An aspartate sits on a strand of our target, a DUF6908 domain-containing protein from Halobacteria, offering a negative charge in a site otherwise rich in aromatic and amide side chains. Our starting point was a 73-residue helical minibinder modelled against that site.

Here is the target: MKLEAVQQILEEEGTSIEEMEVNESYSYDGGEAFNDLSIEKVYDNVLSVEQHYTQRMDRMSDPEVRFDVSDPDNWMPIEYRQDPGLYRRDEEDGLEMDDFLKTWDKNLQNQFPAEEVTGGDER

And here is the starting binder: SKEEEKLKEKALIAVAFAKRVAEEEGISIEEAIEAMKKRPEEYMKGYPGFRAHIEAGIITYEEVVELAKKALQ

Predicted structure:
């Protein structure tokens, strides 16, 4: 399992999970209709994917999932945050989130189509 | 049991969603739950994580309203 929306965005940016340096990030404006999207390599083999909003100058998650991407074709969700007040972590066995992630991925592909959101200079 | 764990998870999601609405609207959580009950389409739009939970079938919107209300008792 992996987020195809994110895979496609990274491909359009000319990079990959393996090529990203730690702390390298990509952010996309969701406009008024959606939260902003951020993709960040937070550690070796850990990728953060977050839709976020601002509350009183604080960046808040709706949601964030961090993945162990040691196998770039099979992302293991290890950390989940849905502000306010929801948090799960299981770095050893991973989180059981397949139905949520499949749905979220479909929504992300619709909200952030890779060819539309990447920094093309066509207009 | 797994059913009990799912119900607990649903209740946590429901409370989190109602709290988010209350904060965004500047109203009490009780008022947020009533607004969500009266205007379901309005509150699905701006909350992608919560929307994904509902669209994935993890919790229904009706359950959000019901469980958030129950949690206040």
């Amino acid at each position: 399992m992996k987020l195809e929306a994110v895979q496609q965005i990274l491909e359009e940016e000319g990079t990959s999970i393996e090529e990203m340096e730690v702390n390298e990030s990509y952010s996309y404006d969701g406009g008024e209709a959606f939260n902003d999207l951020s993709i960040e390599k937070v550690y070796d083999n850990v990728l953060s994917v977050e839709q976020h909003y601002t509350q009183r100058m604080d960046r808040m998650s709706d949601p964030e999932v961090r993945f162990d991407v040691s196998d770039p074709d099979n992302w293991m969700p290890i950390e989940y945050r849905q502000d306010p007040g929801l948090y799960r972590r299981d770095e050893e066995d991973g989180l059981e989130m397949d139905d949520f992630l499949k749905t979220w991925d479909k929504n992300l592909q619709n909200q952030f189509p890779a060819e539309e959101v990447t920094g093309g200079d066509e207009r | 049991s797994k059913e009990e764990e799912k119900l607990k998870e649903k209740a946590l999601i429901a409370v989190a969603f109602a709290k988010r609405v209350a904060e965004e609207e500047g109203i009490s959580i009780e008022e947020a739950i009533e607004a969500m009950k009266k205007r379901p389409e309005e509150y699905m739009k701006g909350y992608p994580g919560f929307r994904a939970h509902i669209e994935a079938g993890i919790i229904t919107y009706e359950e959000v309203v019901e469980l958030a209300k129950k949690a206040l008792q």

Every structure and outcome you will meet was predicted by computer, and none was tested experimentally.

That aspartate is target D62. At the outset it formed a salt bridge with R20, on the binder's first helix, and hydrogen bonds with the backbone of G49, on its third. The first helix also lay against target P84 and L86, and the third against target F100. Each new design was made from the running best, initially this starting binder.

## Design 1: M44L and H53N

Binder M44, in a loop, had no lasting contact with the target. H53, on the third helix, hydrogen-bonded to target Y80 and rested against both Y80 and F100. Together, M44L and H53N were predicted to render the binder far more potent, giving us a new running best. The asparagine kept the hydrogen bond and the F100 contact, while L44 stayed off the interface. Perhaps a compact amide fitted better than a ring, but we cannot credit either mutation alone.

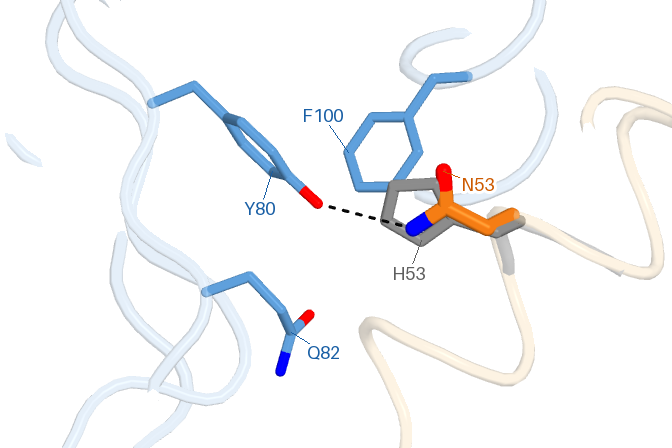
H53N beside target Y80, Q82 and F100, with the old side chain gray, the new one orange and target residues blue. Each close-up shows one of several predicted models, with close polar atoms joined by dashes; some don't hold up in repeat predictions, and the text doesn't count them.

## Design 2: A16E and R51F

Binder A16 nestled against target P84 and L86, while R51, on the third helix, grazed target N107 and Q111. In silico, A16E with R51F lowered affinity sharply. No reliable bound arrangement emerged, and both were dropped. A carboxylate may have been unwelcome against those nonpolar residues, though R51F could have contributed.

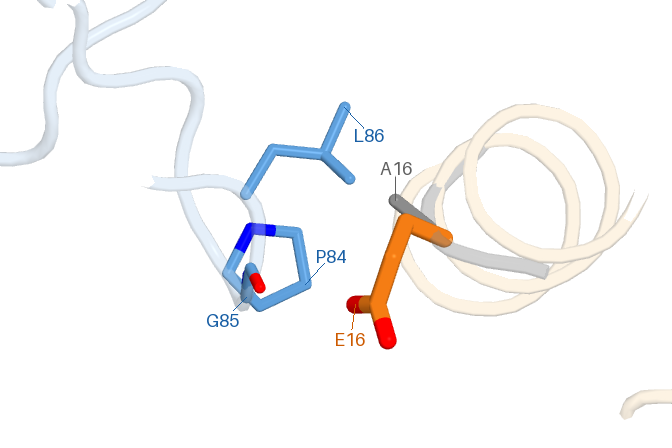
A16E beside target P84, G85 and L86.

## Design 3: R20I and R51Q

Besides its salt bridge, binder R20 leaned on target Y53; binder R51 lay at the fringe. R20I with R51Q yielded a binder expected to grip far less firmly than the running best. It could not be placed with confidence, plausibly because isoleucine cannot pair with the charge of target D62.

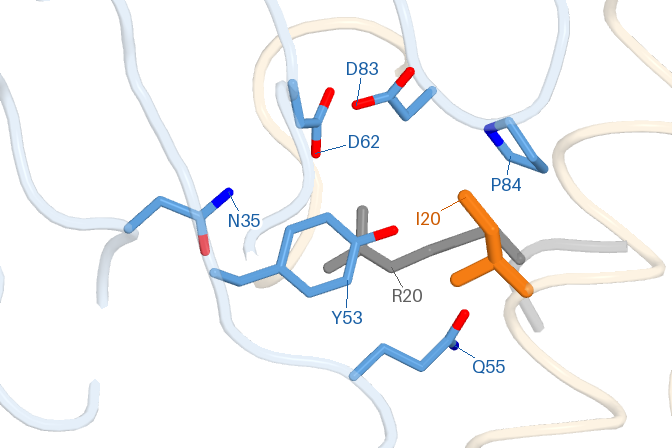
R20I among target residues including Y53, D62 and P84.

## Design 4: K37E

The binder was next altered by K37E, reversing a charge on its second helix at a residue without steady target contact. Its predicted grip was thereby greatly loosened, and no dependable complex formed. The contacts do not explain this result.

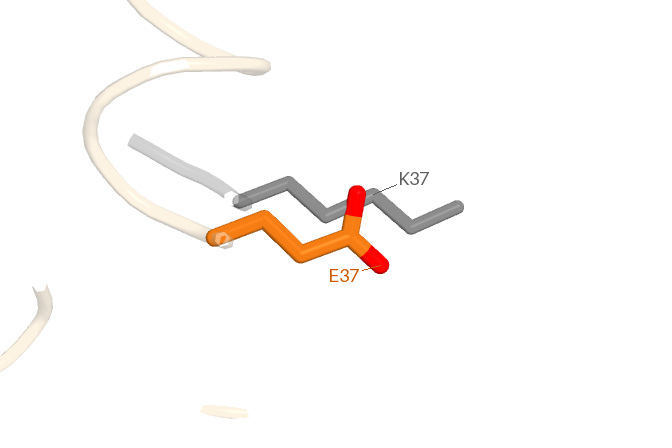
K37E, with no target residue near enough to draw.

## Design 5: L12I and Y47E

Binder L12, on the first helix, brushed target L86, and the binder's loop residue Y47 brushed target D62. L12I with Y47E was predicted to hinder binding severely, leaving the binder's placement uncertain. Glutamate may have repelled D62, or the beta-branched isoleucine may have strained the helix.

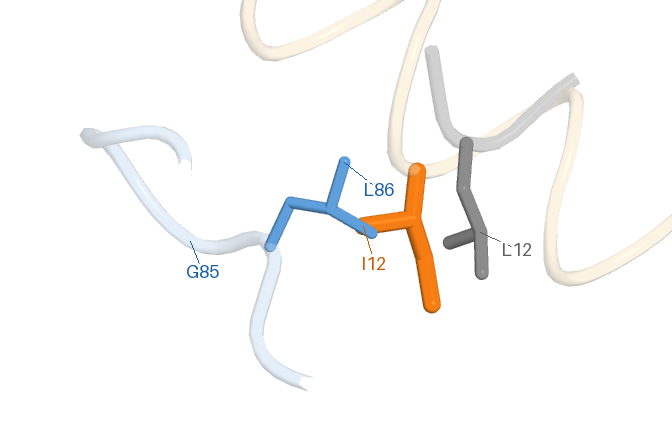
L12I beside target G85 and L86.

## Design 6: A16F

Here binder A16, tucked against target P84 and L86, changed alone. The computed effect of A16F on binding was strongly detrimental, and no convincing complex appeared. Taken with the earlier glutamate, this suggested a space too tight for a large side chain, even a hydrophobic one.

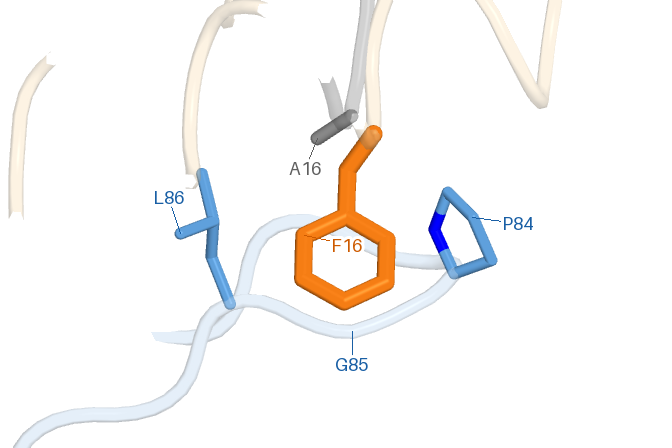
A16F beside target P84, G85 and L86.

## Design 7: A52Y

On the third helix, binder A52 sat against target F100 and W104. A52Y rendered the modelled binder less potent, and was set aside. Yet the tyrosine kept those neighbors, reached target P63 and N107, and hydrogen-bonded to target Q51 and Q111; binder R20 gained contacts too. Meanwhile, binder P48 lost its hold on target N35, Q51 and D62. The ring probably won its contacts by displacing the start of the helix, which is why we should look beyond the mutated residue.

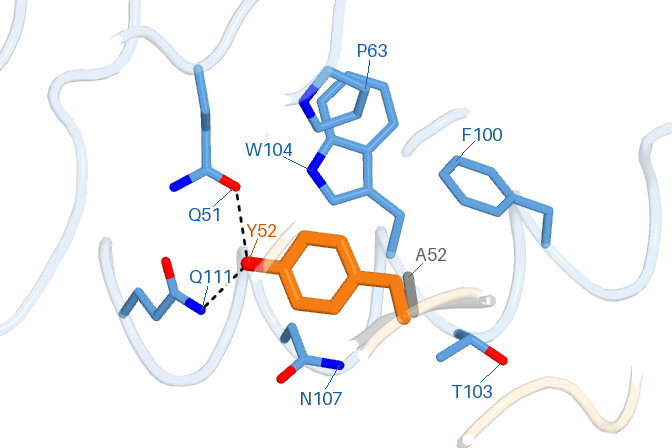
A52Y among target residues including Q51, F100, W104 and Q111.

## Design 8: I13E and F50Y

Binder I13 lightly touched target L86, and binder F50 lay against target Q82. In silico, I13E with F50Y cut affinity steeply, with no trustworthy structure to inspect. A charge beside leucine or a crowded hydroxyl could each have been responsible.

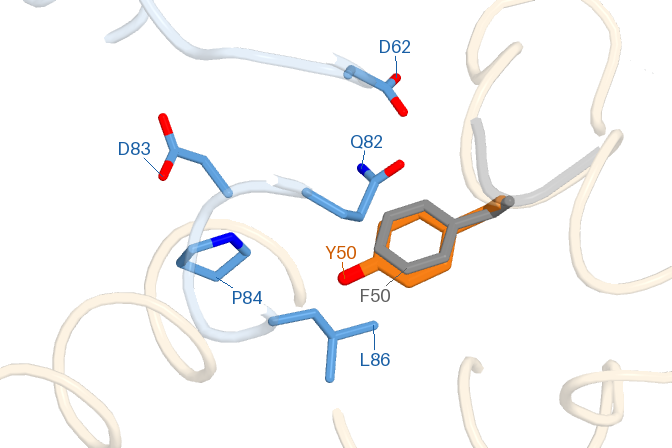
F50Y among target residues including D62, Q82 and L86.

## Design 9: R20M and I58M

Binder R20 engaged target Y53 and D62, while I58, in a binder loop, rested on target F100. R20M with I58M yielded a far weaker predicted grip than the running best's, and no settled binding mode. Methionine offers much of arginine's length without its charge, so the salt bridge was again a suspect, although I58M clouded that reading.

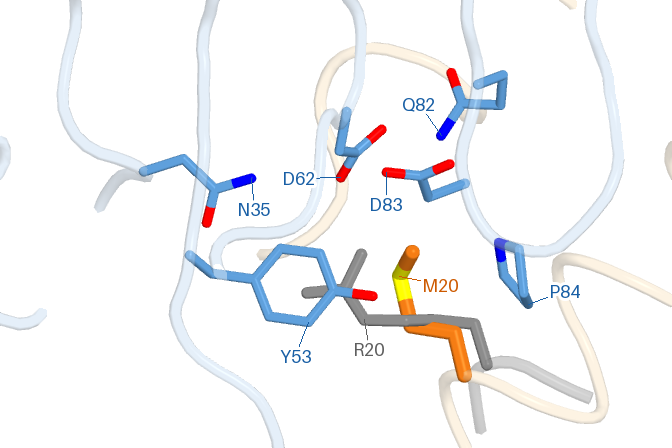
R20M among target residues including Y53, D62 and P84.

## Design 10: A52G

The binder was altered by A52G, removing the methyl group that met target F100 and W104. Its modelled grip was thereby much loosened, and its position became unclear. Glycine both gives up packing and favors helices less. Since tyrosine had also lost ground, alanine seemed about the size this spot could use.

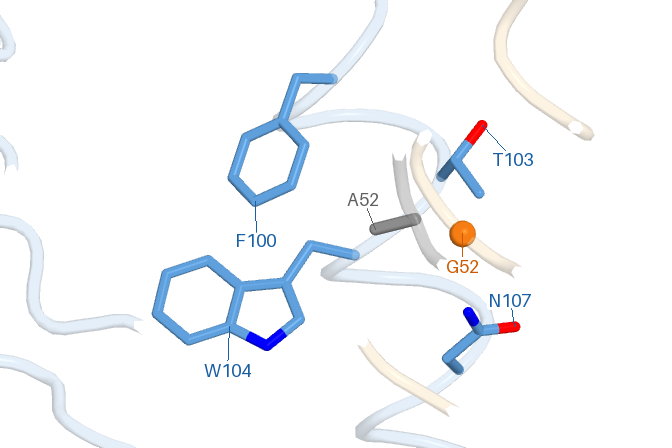
A52G beside target F100, T103, W104 and N107.

## Design 11: R20I

Now R20I came alone, replacing the binder's link to target Y53 and D62. It was predicted to hinder binding greatly, and gave no reliable complex. So this mutation sufficed without R51Q. Every replacement at this position fitted the idea that it needed a long, positively charged side chain.

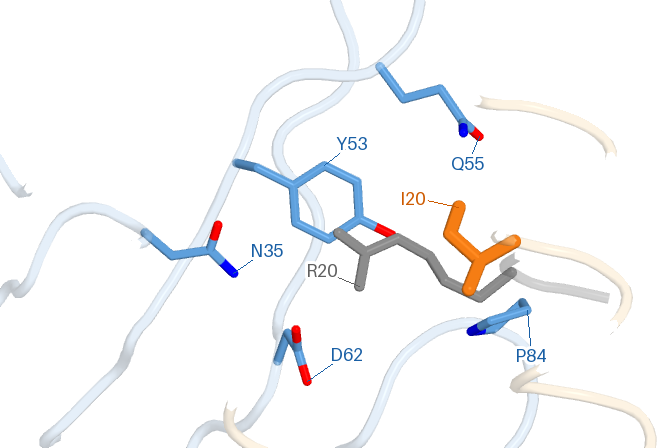
R20I beside target N35, Y53, Q55, D62 and P84.

## Design 12: E23D and G49N

Binder E23 touched and hydrogen-bonded to target Q55, and the backbone of binder G49 bonded to target D62. The predicted effect of E23D with G49N was highly detrimental, with no clear docking. Glycine may have allowed a close backbone approach that asparagine obstructed, or the shorter aspartate may have fallen short of Q55.

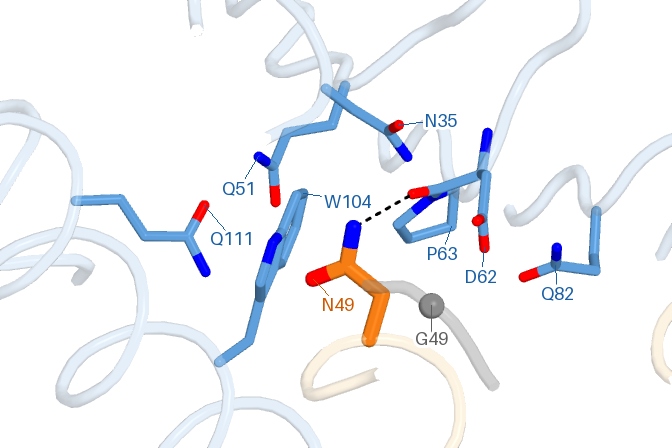
G49N among target residues including Q51, D62 and P63.

## Design 13: R51N

Binder R51, you will recall, only skimmed target N107 and Q111. R51N rendered the binder more potent in the prediction, and joined M44L and H53N in the running best. The asparagine made no persistent target contact, so the contacts offered little explanation. Shedding a long, flexible, barely used side chain may have helped.

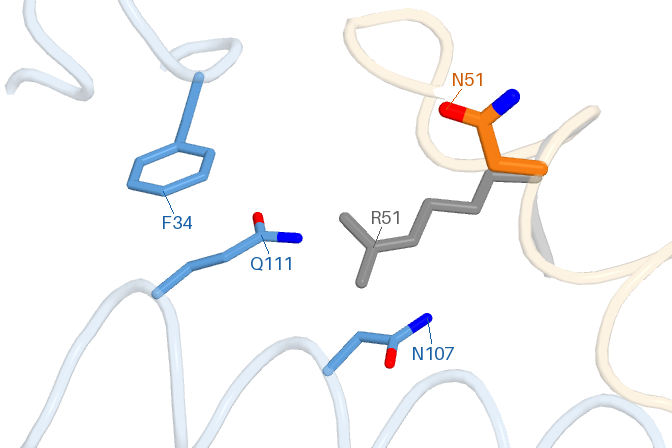
R51N with target F34, N107 and Q111.

## Design 14: I58M

The binder's loop residue I58, which rested on target F100, now changed by itself. In silico, I58M lowered affinity substantially. Methionine found no steady partner, and binder A56 lost touch with target T103, although binder R20 gained a hydrogen bond to target Y53. The stiffer, branched isoleucine probably helped seat this end of the third helix.

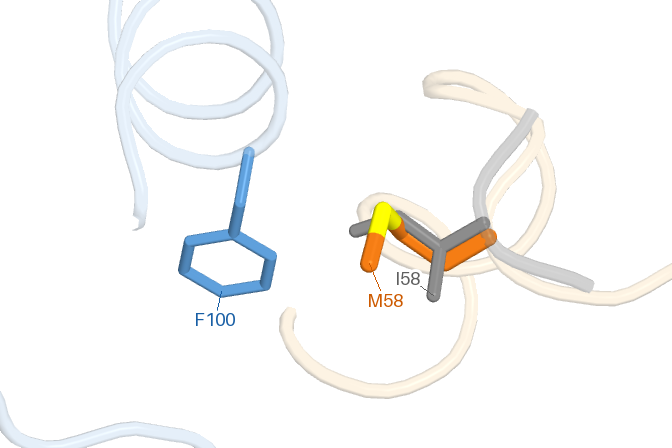
I58M with target F100.

## Design 15: A56S

Binder A56, late in the third helix, lay against D99 and T103 on a target helix. A56S yielded a binder predicted to grip far more firmly, and it became the running best. Serine kept the same neighbors. Elsewhere, binder F50 gained packing and a backbone hydrogen bond with target D62, binder N53 bonded to target Q82, and binder P48 let go of D62. A small polar side chain may have suited its polar surroundings and let the helix settle differently.

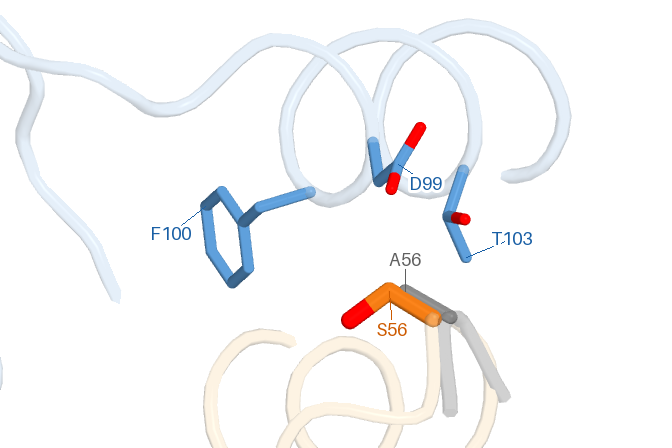
A56S beside target D99, F100 and T103.

## Design 16: I13L and A52G

The binder was altered by I13L, where it met target L86, and A52G, where it met target F100. Its expected grip was thereby drastically loosened, and no credible complex resulted. A52G had already been damaging alone, so we learned little about the leucine.

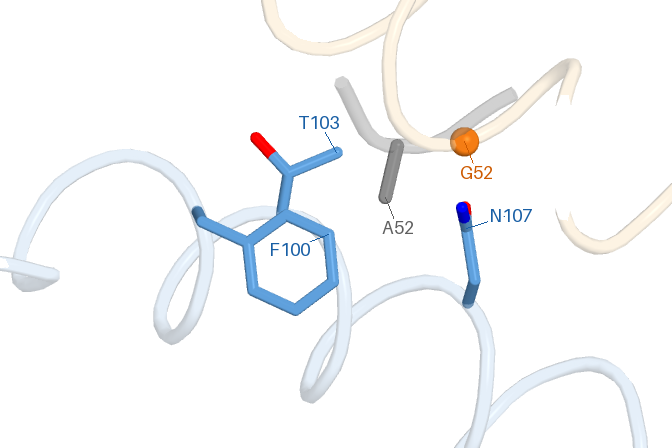
A52G beside target F100, T103 and N107.

## Design 17: E23K

Binder E23, on the first helix, lay against target Q55. E23K was computed to hinder binding badly. Lysine still touched Q55, but the distant salt bridge between binder E9 and target R88 disappeared. Reversing the charge may have shifted how the whole helix sat.

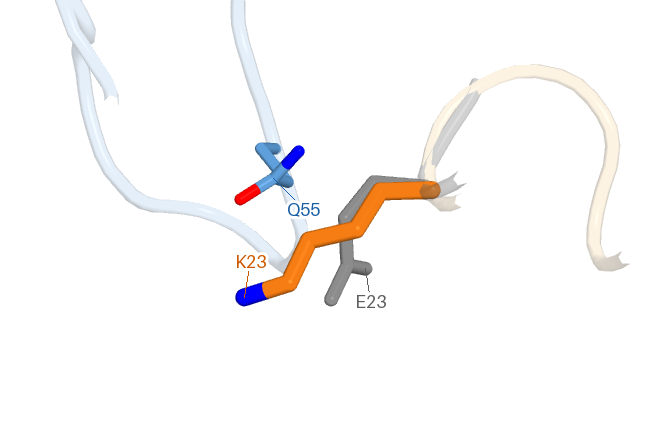
E23K beside target Q55.

## Design 18: E24L

Next door, binder E24 made only glancing contact with target Y53. The predicted effect of E24L was markedly detrimental. Leucine found no lasting partner. Binder N53 lost its bond to target Q82 and binder F50 its packing against target D62, although F50's backbone now bonded to Q82 and binder P48 regained D62. The cost seemed indirect, and its cause was unclear.

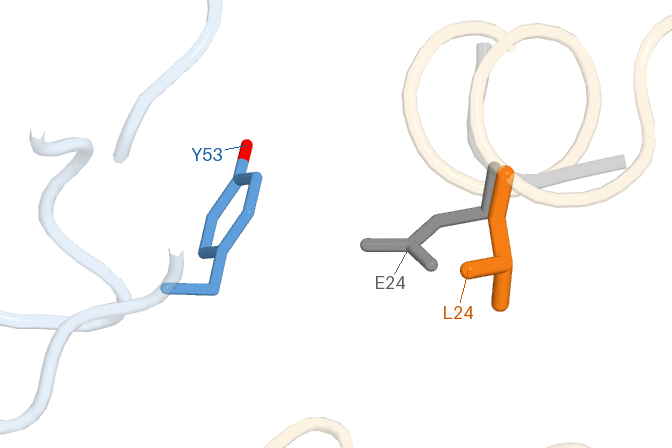
E24L with target Y53.

## What the target wanted

The overall best was design 15, carrying M44L, R51N, H53N and A56S. It was predicted to bind far better than the start, through a confidently modelled interface.

Here is its sequence: SKEEEKLKEKALIAVAFAKRVAEEEGISIEEAIEAMKKRPEEYLKGYPGFNANIESGIITYEEVVELAKKALQ

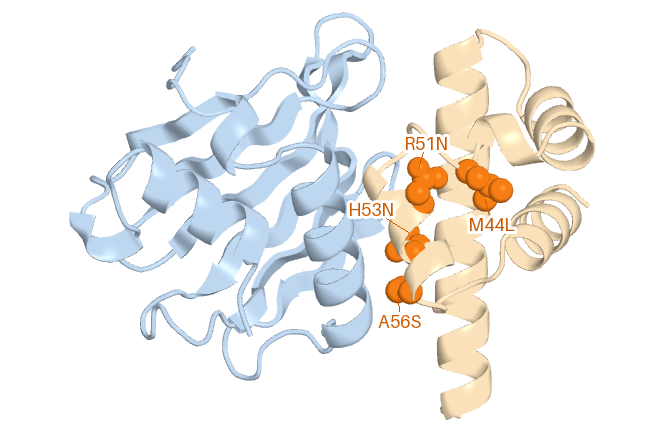
The final complex, with the target pale blue, the binder pale orange and side chains that differ from the start as orange spheres.

So what should you take away? The predictions favored surrounding target D62 with an arginine at binder position 20 and the backbone of binder G49 and F50. Along the binder's first helix, they favored keeping a small A16 and a nonpolar I13 against target L86, with E9 paired to target R88 and E23 beside target Q55. Against target F100, they preferred the binder's alanine at 52 and isoleucine at 58. Nearby, they favored modest polar side chains on the binder: asparagine at 51, serine at 56 and, though it was never tested alone, asparagine at 53.

They argued against bulk at binder positions 16 and 52, glycine at 52, methionine at 58 and hydrophobic replacements for R20. They also disfavored reversing the charge of binder E23 or K37, or trading E24 for leucine, so even a residue with little or no target contact was not necessarily free to change.